Editing a Nanobody Against an Actinomycete Regulatory Protein

The target is a regulatory protein from Actinomycetes, possibly a single domain of it: MRLLIDVSQVSFTVSREAEPKNDQNGVQRMDRNTKEPLFAVQLVAVDEGGAEVINVTVAGAVPPKVAKGQPVSPAELQAIPWAQNGRNGTAYRAKSITPVSTGTASGKSSGAAAS
The starting binder is a nanobody, numbered here sequentially along its chain: QVQLVESGGGSVQAGGSLRLSCAASGNTSSVNIYGWFRQAPGKEREGVAALHLRLNYAYYADSVKGRFTVSLDNAKNTVYLQMNSLKPEDTALYYCAATQRLLVSDPLGPEKYKYWGQGTQVTVSA

Backbone model:
């Protein structure tokens, strides 16, 4: 079950760059439909409720070109709830992960706050 | 800014049923996940059920699957935990919790929740 989730109020920053997503034998997994290799990117997701580290799977001929610490946008983020062996969790998949420009540059304060 | 008040606890014989209620007030539109937790004396607080409002998906601890159901009445801002086929080991103080986090990898983890009720006691006798 893949559930599309609206992340318009969430900011994402790369905490670990793209790595091949491998099976238990170390062989890179492939998308069943497109036959493209799968990659995992680790993101820090921040919203009003705090921060969460998630691993997001994306398919593509090449890994997403994203760098540690870079703000990014996952397109069409899907949550995939799972329950196995007494454990529960949620896996994540996106159509793509692309850099975004940082928000408004606010660090240009005068450096003097006289009152 | 979310207040949670549990009710519906009590004493029941094994095999019985109870429905817990959690009335939510304040900035409830910001809540993405409601959770039910329980704590028996001398034990750690554990997650029982969680309802992700944006996914419309419910998570359950293995020990309660098939017996407990979590739900929300949007009109009343009230979260319910229907508990059927109760066992003595279900005896605990039950808490309602809420989080504004949208993305949570372990929704039954109590550390993921910012807002907590005071709890309601459930006692199941043999």
């Amino acid at each position: 079950m893949r559930l599309l989730i609206d992340v318009s109020q969430v900011s994402f920053t790369v905490s670990r760059e793209a790595e091949p997503k491998n099976d238990q034998n170390g062989v890179q997994r492939m998308d069943r439909n497109t036959k493209e290799p799968l990659f995992a990117v680790q993101l820090v997701a921040v919203d009003e409720g705090g921060a969460e580290v998630i691993n997001v799977t994306v398919a593509g001929a090449v890994p997403p070109k994203v760098a540690k610490g870079q703000p990014v946008s996952p397109a069409e983020l899907q949550a995939i709830p799972w329950a196995q062996n007494g454990r529960n969790g949620t896996a994540y998949r996106a159509k793509s992960i692309t850099p975004v420009s940082t928000g408004t540059a606010s660090g240009k304060s005068s450096g003097a706050a006289a009152s | 800014q979310v207040q949670l008040v549990e009710s519906g606890g009590g004493s029941v014989q094994a095999g019985g049923s109870l429905r817990l209620s959690c009335a939510a007030s304040g900035n409830t539109s910001s809540v993405n996940i409601y959770g039910w937790f329980r704590q028996a004396p001398g034990k750690e607080r554990e997650g029982v059920a969680a309802l992700h409002l944006r996914l419309n998906y419910a998570y359950y601890a293995d020990s309660v699957k098939g017996r407990f159901t979590v739900s929300l009445d949007n009109a009343k801002n009230t979260v319910y935990l229907q508990m059927n086929s109760l066992k003595p080991e279900d005896t605990a103080l039950y808490y309602c919790a809420a989080t504004q986090r949208l993305l949570v990898s372990d929704p039954l983890g109590p550390e993921k929740y910012k807002y907590w009720g005071q709890g309601t006691q459930v006692t199941v006798s043999a």
Every structure and every outcome below was computed, and none was measured in a laboratory.

The first variant changed two neighbours in CDR3, Arg101 to Tyr and Leu102 to Ile. The pair was predicted to be harmless, ranking level with the starting design, which stayed the current lead. Arg101 had made a salt bridge with the target's Glu52 and a side-chain hydrogen bond to the backbone of its Gly49. Tyr101 lost the charge pairing but bonded to the backbone of both Gly49 and Ala51. Ile102 kept its backbone hydrogen bond to the target's Asp47 and its contact with Ile5. The new contacts may have offset the lost salt bridge.

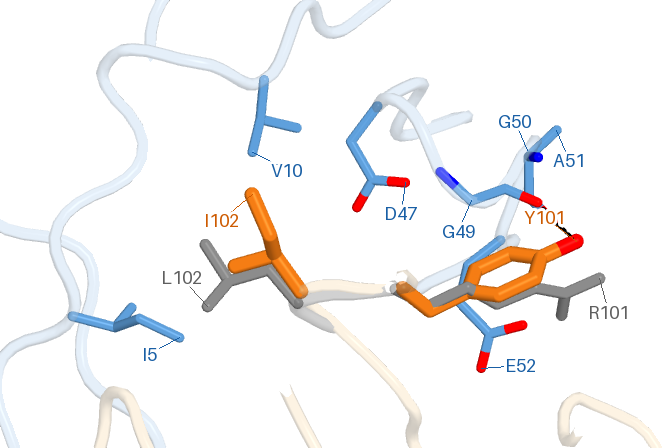
Arg101 to Tyr and Leu102 to Ile, old side chains gray and new ones orange, near target residues Asp47, Gly49, Ala51 and Glu52 in blue. Here and below, any dashes link polar atoms that lie close in one sampled model; the text follows the consensus of the predictions, so the two can differ.

The next variant combined Tyr57 to Leu in CDR2 with Ser105 to Lys in CDR3. Predicted binding was far weaker, and the current lead stayed. Tyr57 had rested against the target's Met1, Leu3 and Pro81, while Ser105 had hydrogen-bonded through its backbone to Glu52 and Thr90. The variant gave no reliable predicted arrangement, so new contacts cannot be compared. Leucine lacks tyrosine's aromatic ring and lysine adds a charge; either change might have contributed.

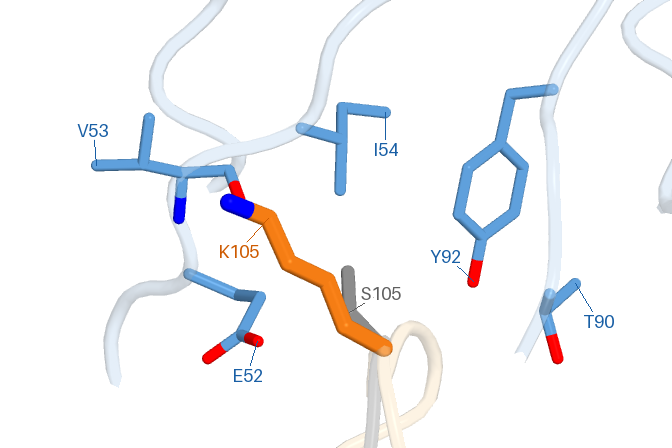
Ser105 to Lys, with target residues Glu52, Ile54, Thr90 and Tyr92.

Three edits came next: Tyr59 to His in CDR2, and Leu103 to Met and Leu108 to Val in CDR3. This variant ranked worse, so none was carried forward. His59 still touched the target's Pro81, but its hydrogen bond moved from Thr90 to Asn88. Met103 stayed among Phe12, Leu77 and Tyr92, losing Ile5 and gaining Ile54. Val108 made firmer contact with Asn88 than Leu108 had. Ser105 lost its backbone pairing with Thr90, which may have mattered, though the edits cannot be separated.

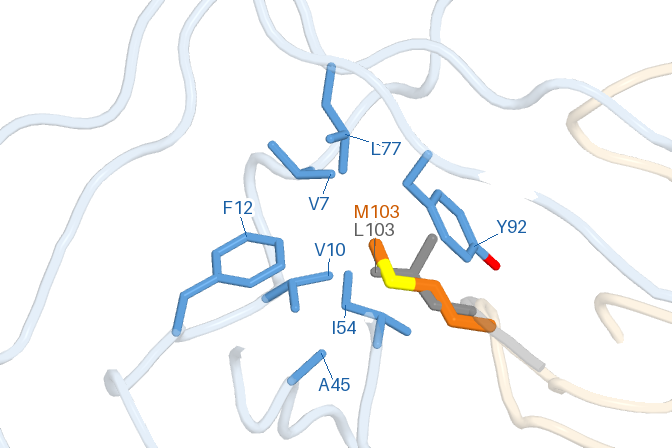
Leu103 to Met, with target residues Phe12, Ile54, Leu77 and Tyr92.

Another CDR3 variant carried Gln100 to Tyr, Arg101 to Asn and Ser105 to Leu. It scored about level with the current lead, which was kept. Tyr100 settled on the target's Glu48, where Gln100 had made only slight contact. Asn101 gave up the salt bridge with Glu52 but hydrogen-bonded to Asp47 and the backbone of Gly49. Leu105 kept its backbone bonds to Glu52 and Thr90 and added contact with Ile54. A greasy side chain at 105 plausibly suits that isoleucine.

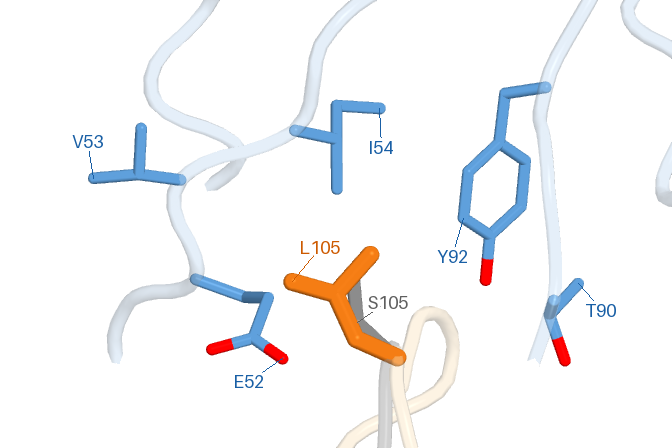
Ser105 to Leu, with target residues Glu52, Val53, Ile54 and Thr90.

In the following variant, Tyr59 became Val in CDR2 and Gln100 became Leu in CDR3. The pair was predicted to be helpful, and both edits were carried into a new current lead. Tyr59 had touched the target's Pro81 and hydrogen-bonded to Thr90; Val59 lay against Asn88 instead. Leu100, like Gln100, made only slight contact. Elsewhere, Ser105 gained hydrogen bonds to Thr90 and Tyr92, while Leu55, Tyr57 and Tyr60 each lost a contact. The extra bonds at Ser105 may have helped, but the gain belongs to the pair.

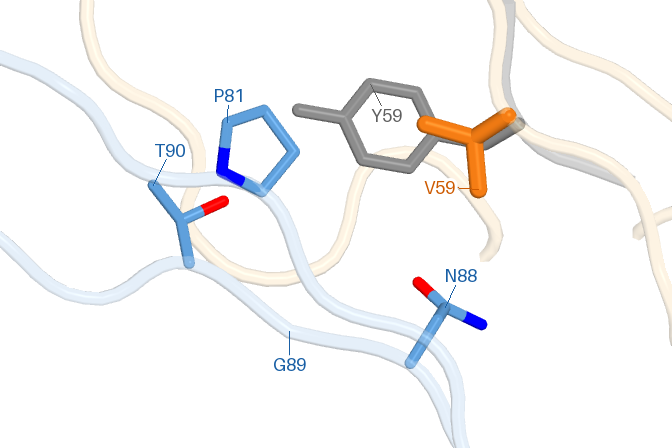
Tyr59 to Val, with target residues Pro81, Asn88, Gly89 and Thr90.

CDR3 was edited again at three positions: Arg101 to Asn, Val104 to His and Leu108 to Ser. Predicted affinity decreased sharply, and the current lead stayed. Before the edits, Arg101 had paired with the target's Glu52, Val104 had sat close to Glu52, Thr90 and Tyr92, and Leu108 had rested on Asn88. No reliable arrangement was predicted afterwards. Asn101 had been tolerated in an earlier variant, so it is not an obvious culprit by itself. Histidine and serine are both more polar than the residues they replaced, which may be part of the problem.

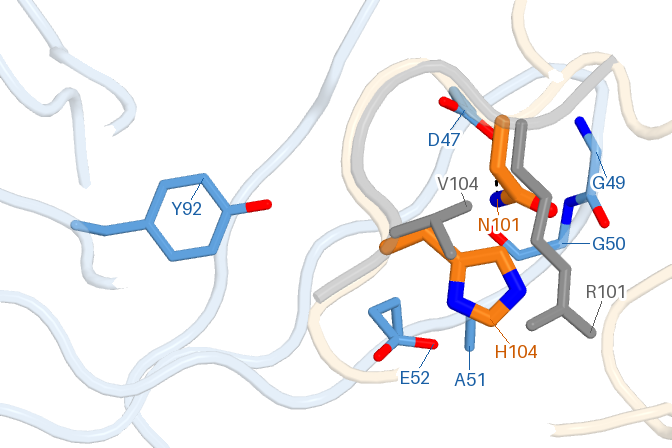
Arg101 to Asn and Val104 to His, with target residues Asp47, Gly49, Glu52 and Tyr92.

Val104 to Ile and Ser105 to Gly were then paired. They were predicted to be harmless together, and the lead did not change. Ile104 gained a backbone hydrogen bond to the target's Tyr92. Gly105 has no side chain to bond with Glu52 or Tyr92, yet its backbone still paired with Thr90. Because that backbone link survived, losing the serine side chain may have cost little here.

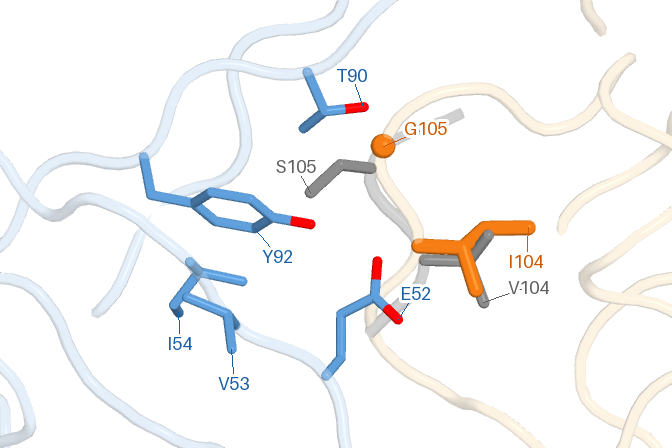
Ser105 to Gly and Val104 to Ile, with target residues Glu52, Ile54, Thr90 and Tyr92.

Next came Arg101 to Lys with Leu108 to Gly. The variant scored below the current lead, which was retained. Lys101 preserved the salt bridge with the target's Glu52 and the bond to the backbone of Ala51, losing only the one to Gly49. Gly108 had no steady contact with the target, whereas Leu108 had rested on Asn88. With the positive charge intact at 101, the missing side chain at 108 is the likelier weakness, though the pair was not separated.

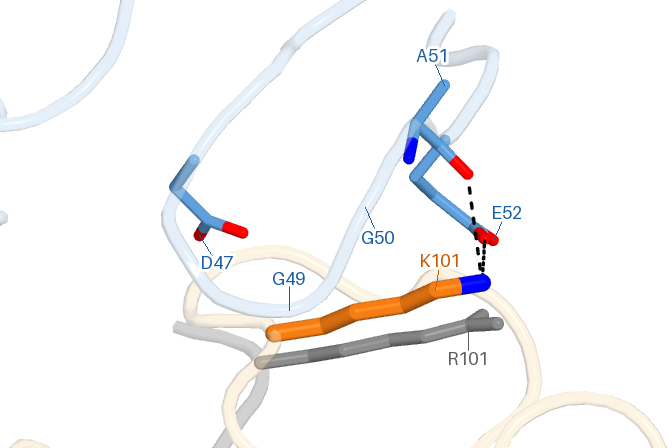
Arg101 to Lys, with target residues Asp47, Gly49, Ala51 and Glu52.

Ser105 to Gly returned, this time beside Asp106 to Glu. This combination ranked worse, and neither edit was kept. Gly105 held its backbone bonds to the target's Glu52 and Thr90 but lost the serine side chain's bonds to Glu52 and Tyr92. Glu106, like Asp106, made only slight contact, now near Asn88 alone. The lost side-chain bonds offer a possible reason, but Gly105 had been tolerated alongside Ile104, so the evidence is mixed.

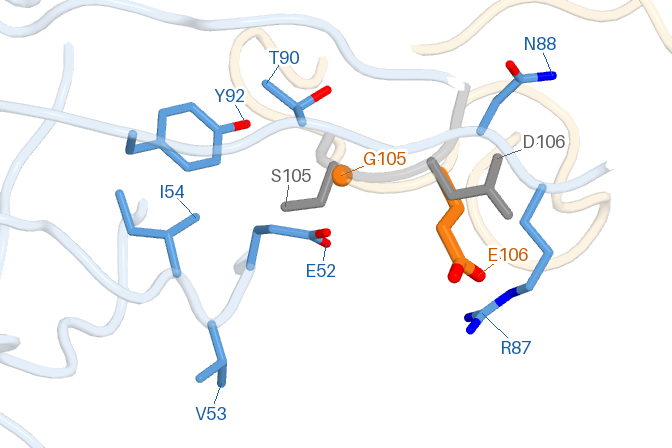
Ser105 to Gly and Asp106 to Glu, with target residues Glu52, Arg87, Asn88 and Thr90.

Two CDR2 edits followed, Tyr57 to Met and Val59 to Tyr. Predicted binding was much weaker, leaving the current lead in place. Tyr57 had covered the target's Leu3 and Pro81, and Val59 had touched Asn88. No dependable arrangement emerged for the variant. Since Tyr59 was present in the starting design, the loss of the aromatic ring at 57 is the more suspect change, though not an isolated one.

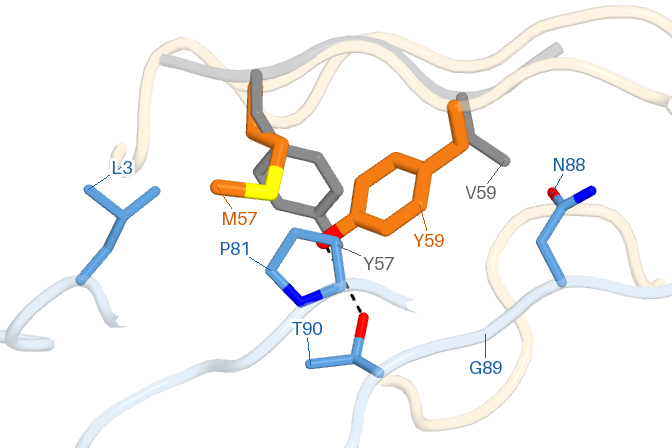
Tyr57 to Met and Val59 to Tyr, with target residues Leu3, Pro81, Asn88 and Thr90.

A further variant joined Tyr57 to Leu with Arg101 to Tyr. The outcome was again far worse, and the lead stood. Tyr57 had contacted the target's Leu3 and Pro81; Arg101 had bonded to Gly49, Ala51 and Glu52. The prediction gave no trustworthy placement for either new residue. Tyr101 had been harmless in the starting background, so suspicion again falls on the missing ring at 57, without proof.

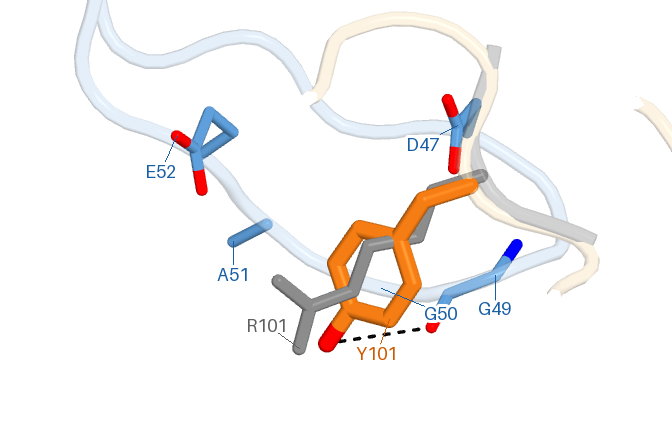
Arg101 to Tyr, with target residues Asp47, Gly49, Ala51 and Glu52.

The next three edits were Ile33 to Leu in CDR1, and Leu100 to Gln and Asp106 to Glu in CDR3. Together they ranked worse, and the current lead was unchanged. Residue 33 had no steady target contact before or after. Gln100 touched the target as lightly as Leu100 had, while Glu106 gained firmer contact with Asn88. Val59 lost its contact with Asn88, and Arg101 lost its bond to Gly49, but other hydrogen bonds appeared. These mixed changes do not clearly explain the result.

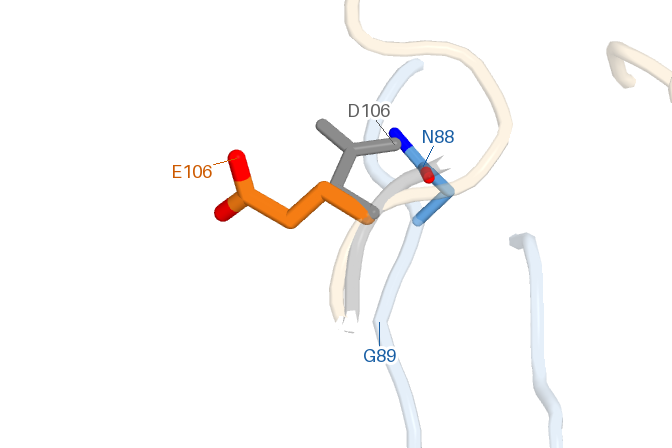
Asp106 to Glu, with target residues Asn88 and Gly89.

Val59 to Tyr, Arg101 to Lys and Asp106 to Glu were then combined. The variant scored above the current lead, and all three edits were carried forward. Tyr59 regained contact with the target's Pro81 and a hydrogen bond to Thr90. Lys101 kept its positive charge against Glu52, along with its bond to the backbone of Ala51. Glu106 sat near Arg87 and Asn88 with only slight contact. Lys101 and Glu106 had each appeared in weaker variants, so the benefit may depend on the combination.

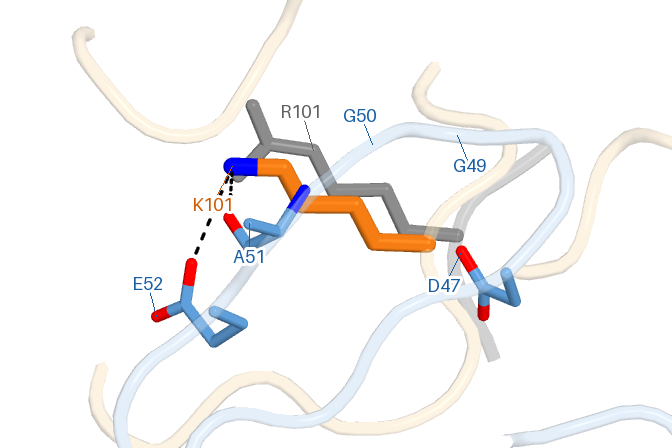
Arg101 to Lys, with target residues Gly49, Gly50, Ala51 and Glu52.

Leu100 to Pro and Leu108 to Arg came next. Predicted affinity decreased greatly, and both were left out. Pro100 still touched the target's Glu48 and added Gly49. Arg108 exchanged Leu108's contact with Asn88 for a hydrogen bond to the same residue. Hydrogen bonds from Asn27 and Ser30 to Glu48 disappeared. Placing a charge where a greasy residue had sat may have been costly, but Pro100 could also have contributed.

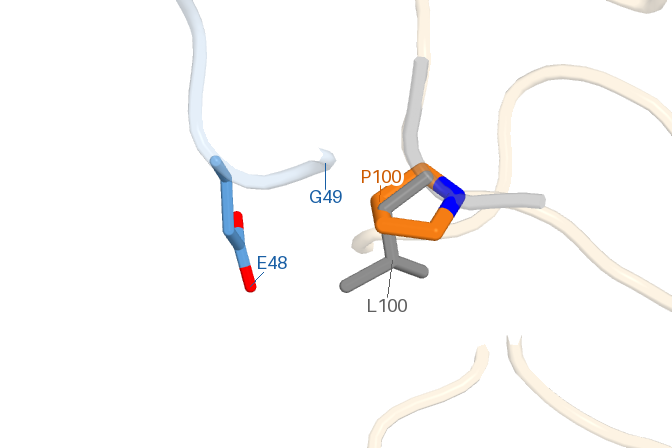
Leu100 to Pro, with target residues Glu48 and Gly49.

Ser105 to Thr was paired with Leu108 to Phe. This variant ranked better, making Thr105 and Phe108 part of the new current lead. Thr105 hydrogen-bonded to the target's Glu52 through both backbone and side chain, touched Ile54 and kept its backbone pairing with Thr90. Phe108 remained on Asn88. Threonine offers both a hydroxyl and a small greasy group, which plausibly suits Glu52 beside Ile54; the larger Phe108 may also have helped.

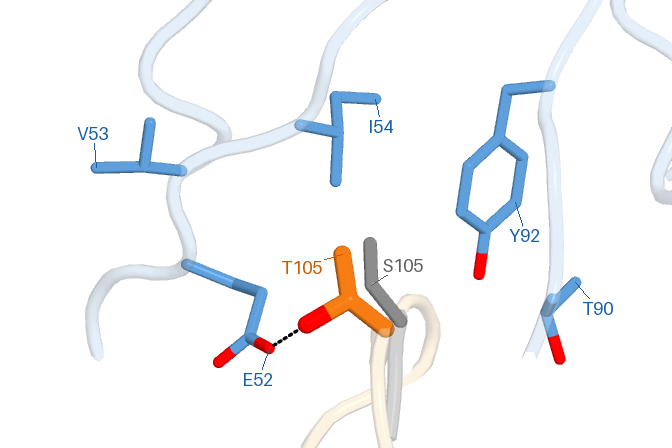
Ser105 to Thr, with target residues Glu52, Ile54, Thr90 and Tyr92.

Tyr59 to Thr and Pro107 to Thr were tried together. They scored below the current lead, which remained in place. Thr59 lost the target's Pro81 and the bond to Thr90, touching Asn88 instead. Thr107 made only slight contact where Pro107 had rested on Asn88 and Gly89. Smaller or more polar side chains probably covered this patch less well, though the two edits cannot be told apart.

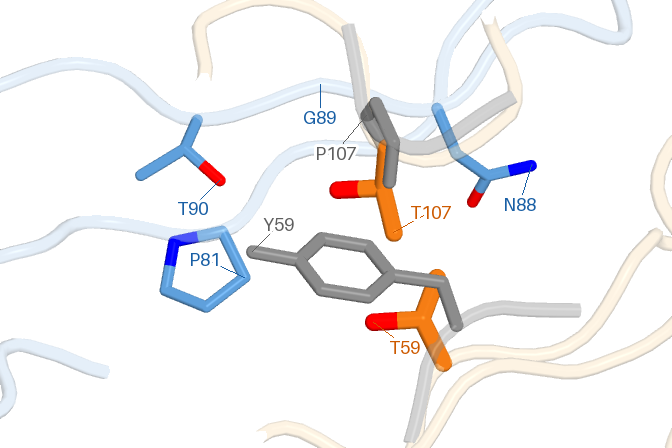
Tyr59 to Thr and Pro107 to Thr, with target residues Pro81, Asn88, Gly89 and Thr90.

Another variant carried Leu100 to Ile and Phe108 to Ser. Predicted binding was far weaker, and neither edit was adopted. Ile100 still touched the target's Glu48 and gained Gly49. Ser108 replaced the phenylalanine's contact on Asn88 with a backbone hydrogen bond. Thr105 also lost its side-chain bond to Glu52 and its contact with Ile54. Losing the large aromatic group at 108 is a plausible cause, but Ile100 was not tested separately.

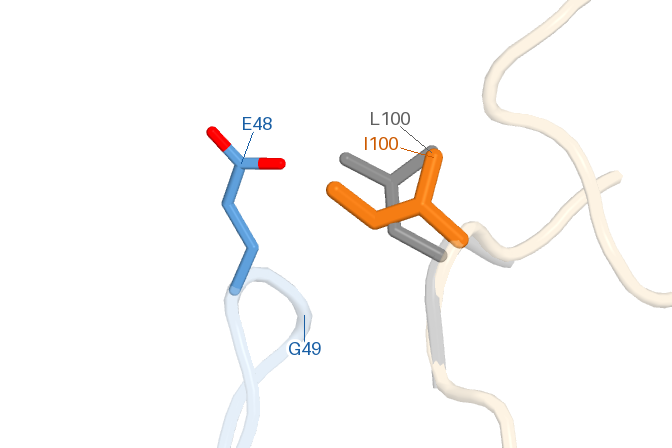
Leu100 to Ile, with target residues Glu48 and Gly49.

The overall best was therefore the lead carrying Leu100, Lys101, Thr105, Glu106 and Phe108, with Tyr59 as in the starting design. It was predicted to bind far more strongly than the start: QVQLVESGGGSVQAGGSLRLSCAASGNTSSVNIYGWFRQAPGKEREGVAALHLRLNYAYYADSVKGRFTVSLDNAKNTVYLQMNSLKPEDTALYYCAATLKLLVTEPFGPEKYKYWGQGTQVTVSA

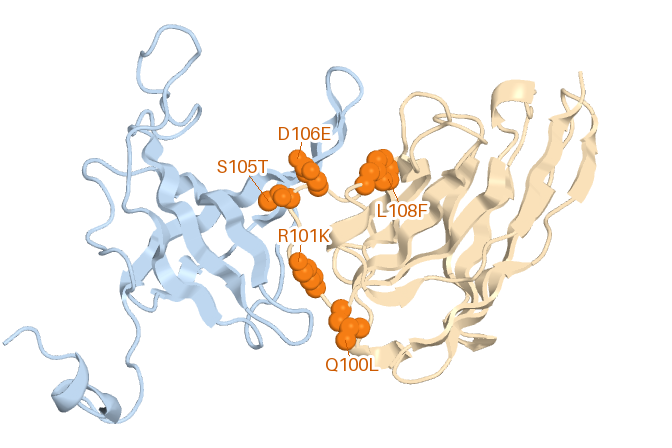
The whole final complex, target pale blue and binder pale orange, with side chains that differ from the start as orange spheres.

For this target, the predictions favor a binder with a greasy, aromatic CDR2 and a CDR3 that meets the target's 47 to 54 stretch. Tyr57, against Met1, Leu3 and Pro81, should probably stay aromatic: every variant with Leu or Met there fell far behind, although each carried another edit. Tyr59 suits Pro81 and Thr90; Val also appeared in a lead, while His and Thr came only in weaker combinations.

In CDR3, Leu103 fills a greasy pocket lined by Ile5, Val7, Phe12, Leu77 and Tyr92, and should stay greasy. Position 101 favors a positive charge facing Glu52, though Tyr and Asn were sometimes tolerated. Position 105 favors a small residue with a hydroxyl, such as Thr; Leu was harmless once, Gly gave mixed results, and Lys accompanied a large loss. At 100, Leu served the leads well, but its substitutes were never tested alone. Glu106 can pair with Arg87, yet its value seemed to depend on its partners.

Position 108, resting on Asn88, favors a large greasy side chain, with Phe in the best design. Val, Gly, Ser and Arg all appeared in weaker variants, so small, polar or charged residues are best avoided there, with the caution that none was tested by itself.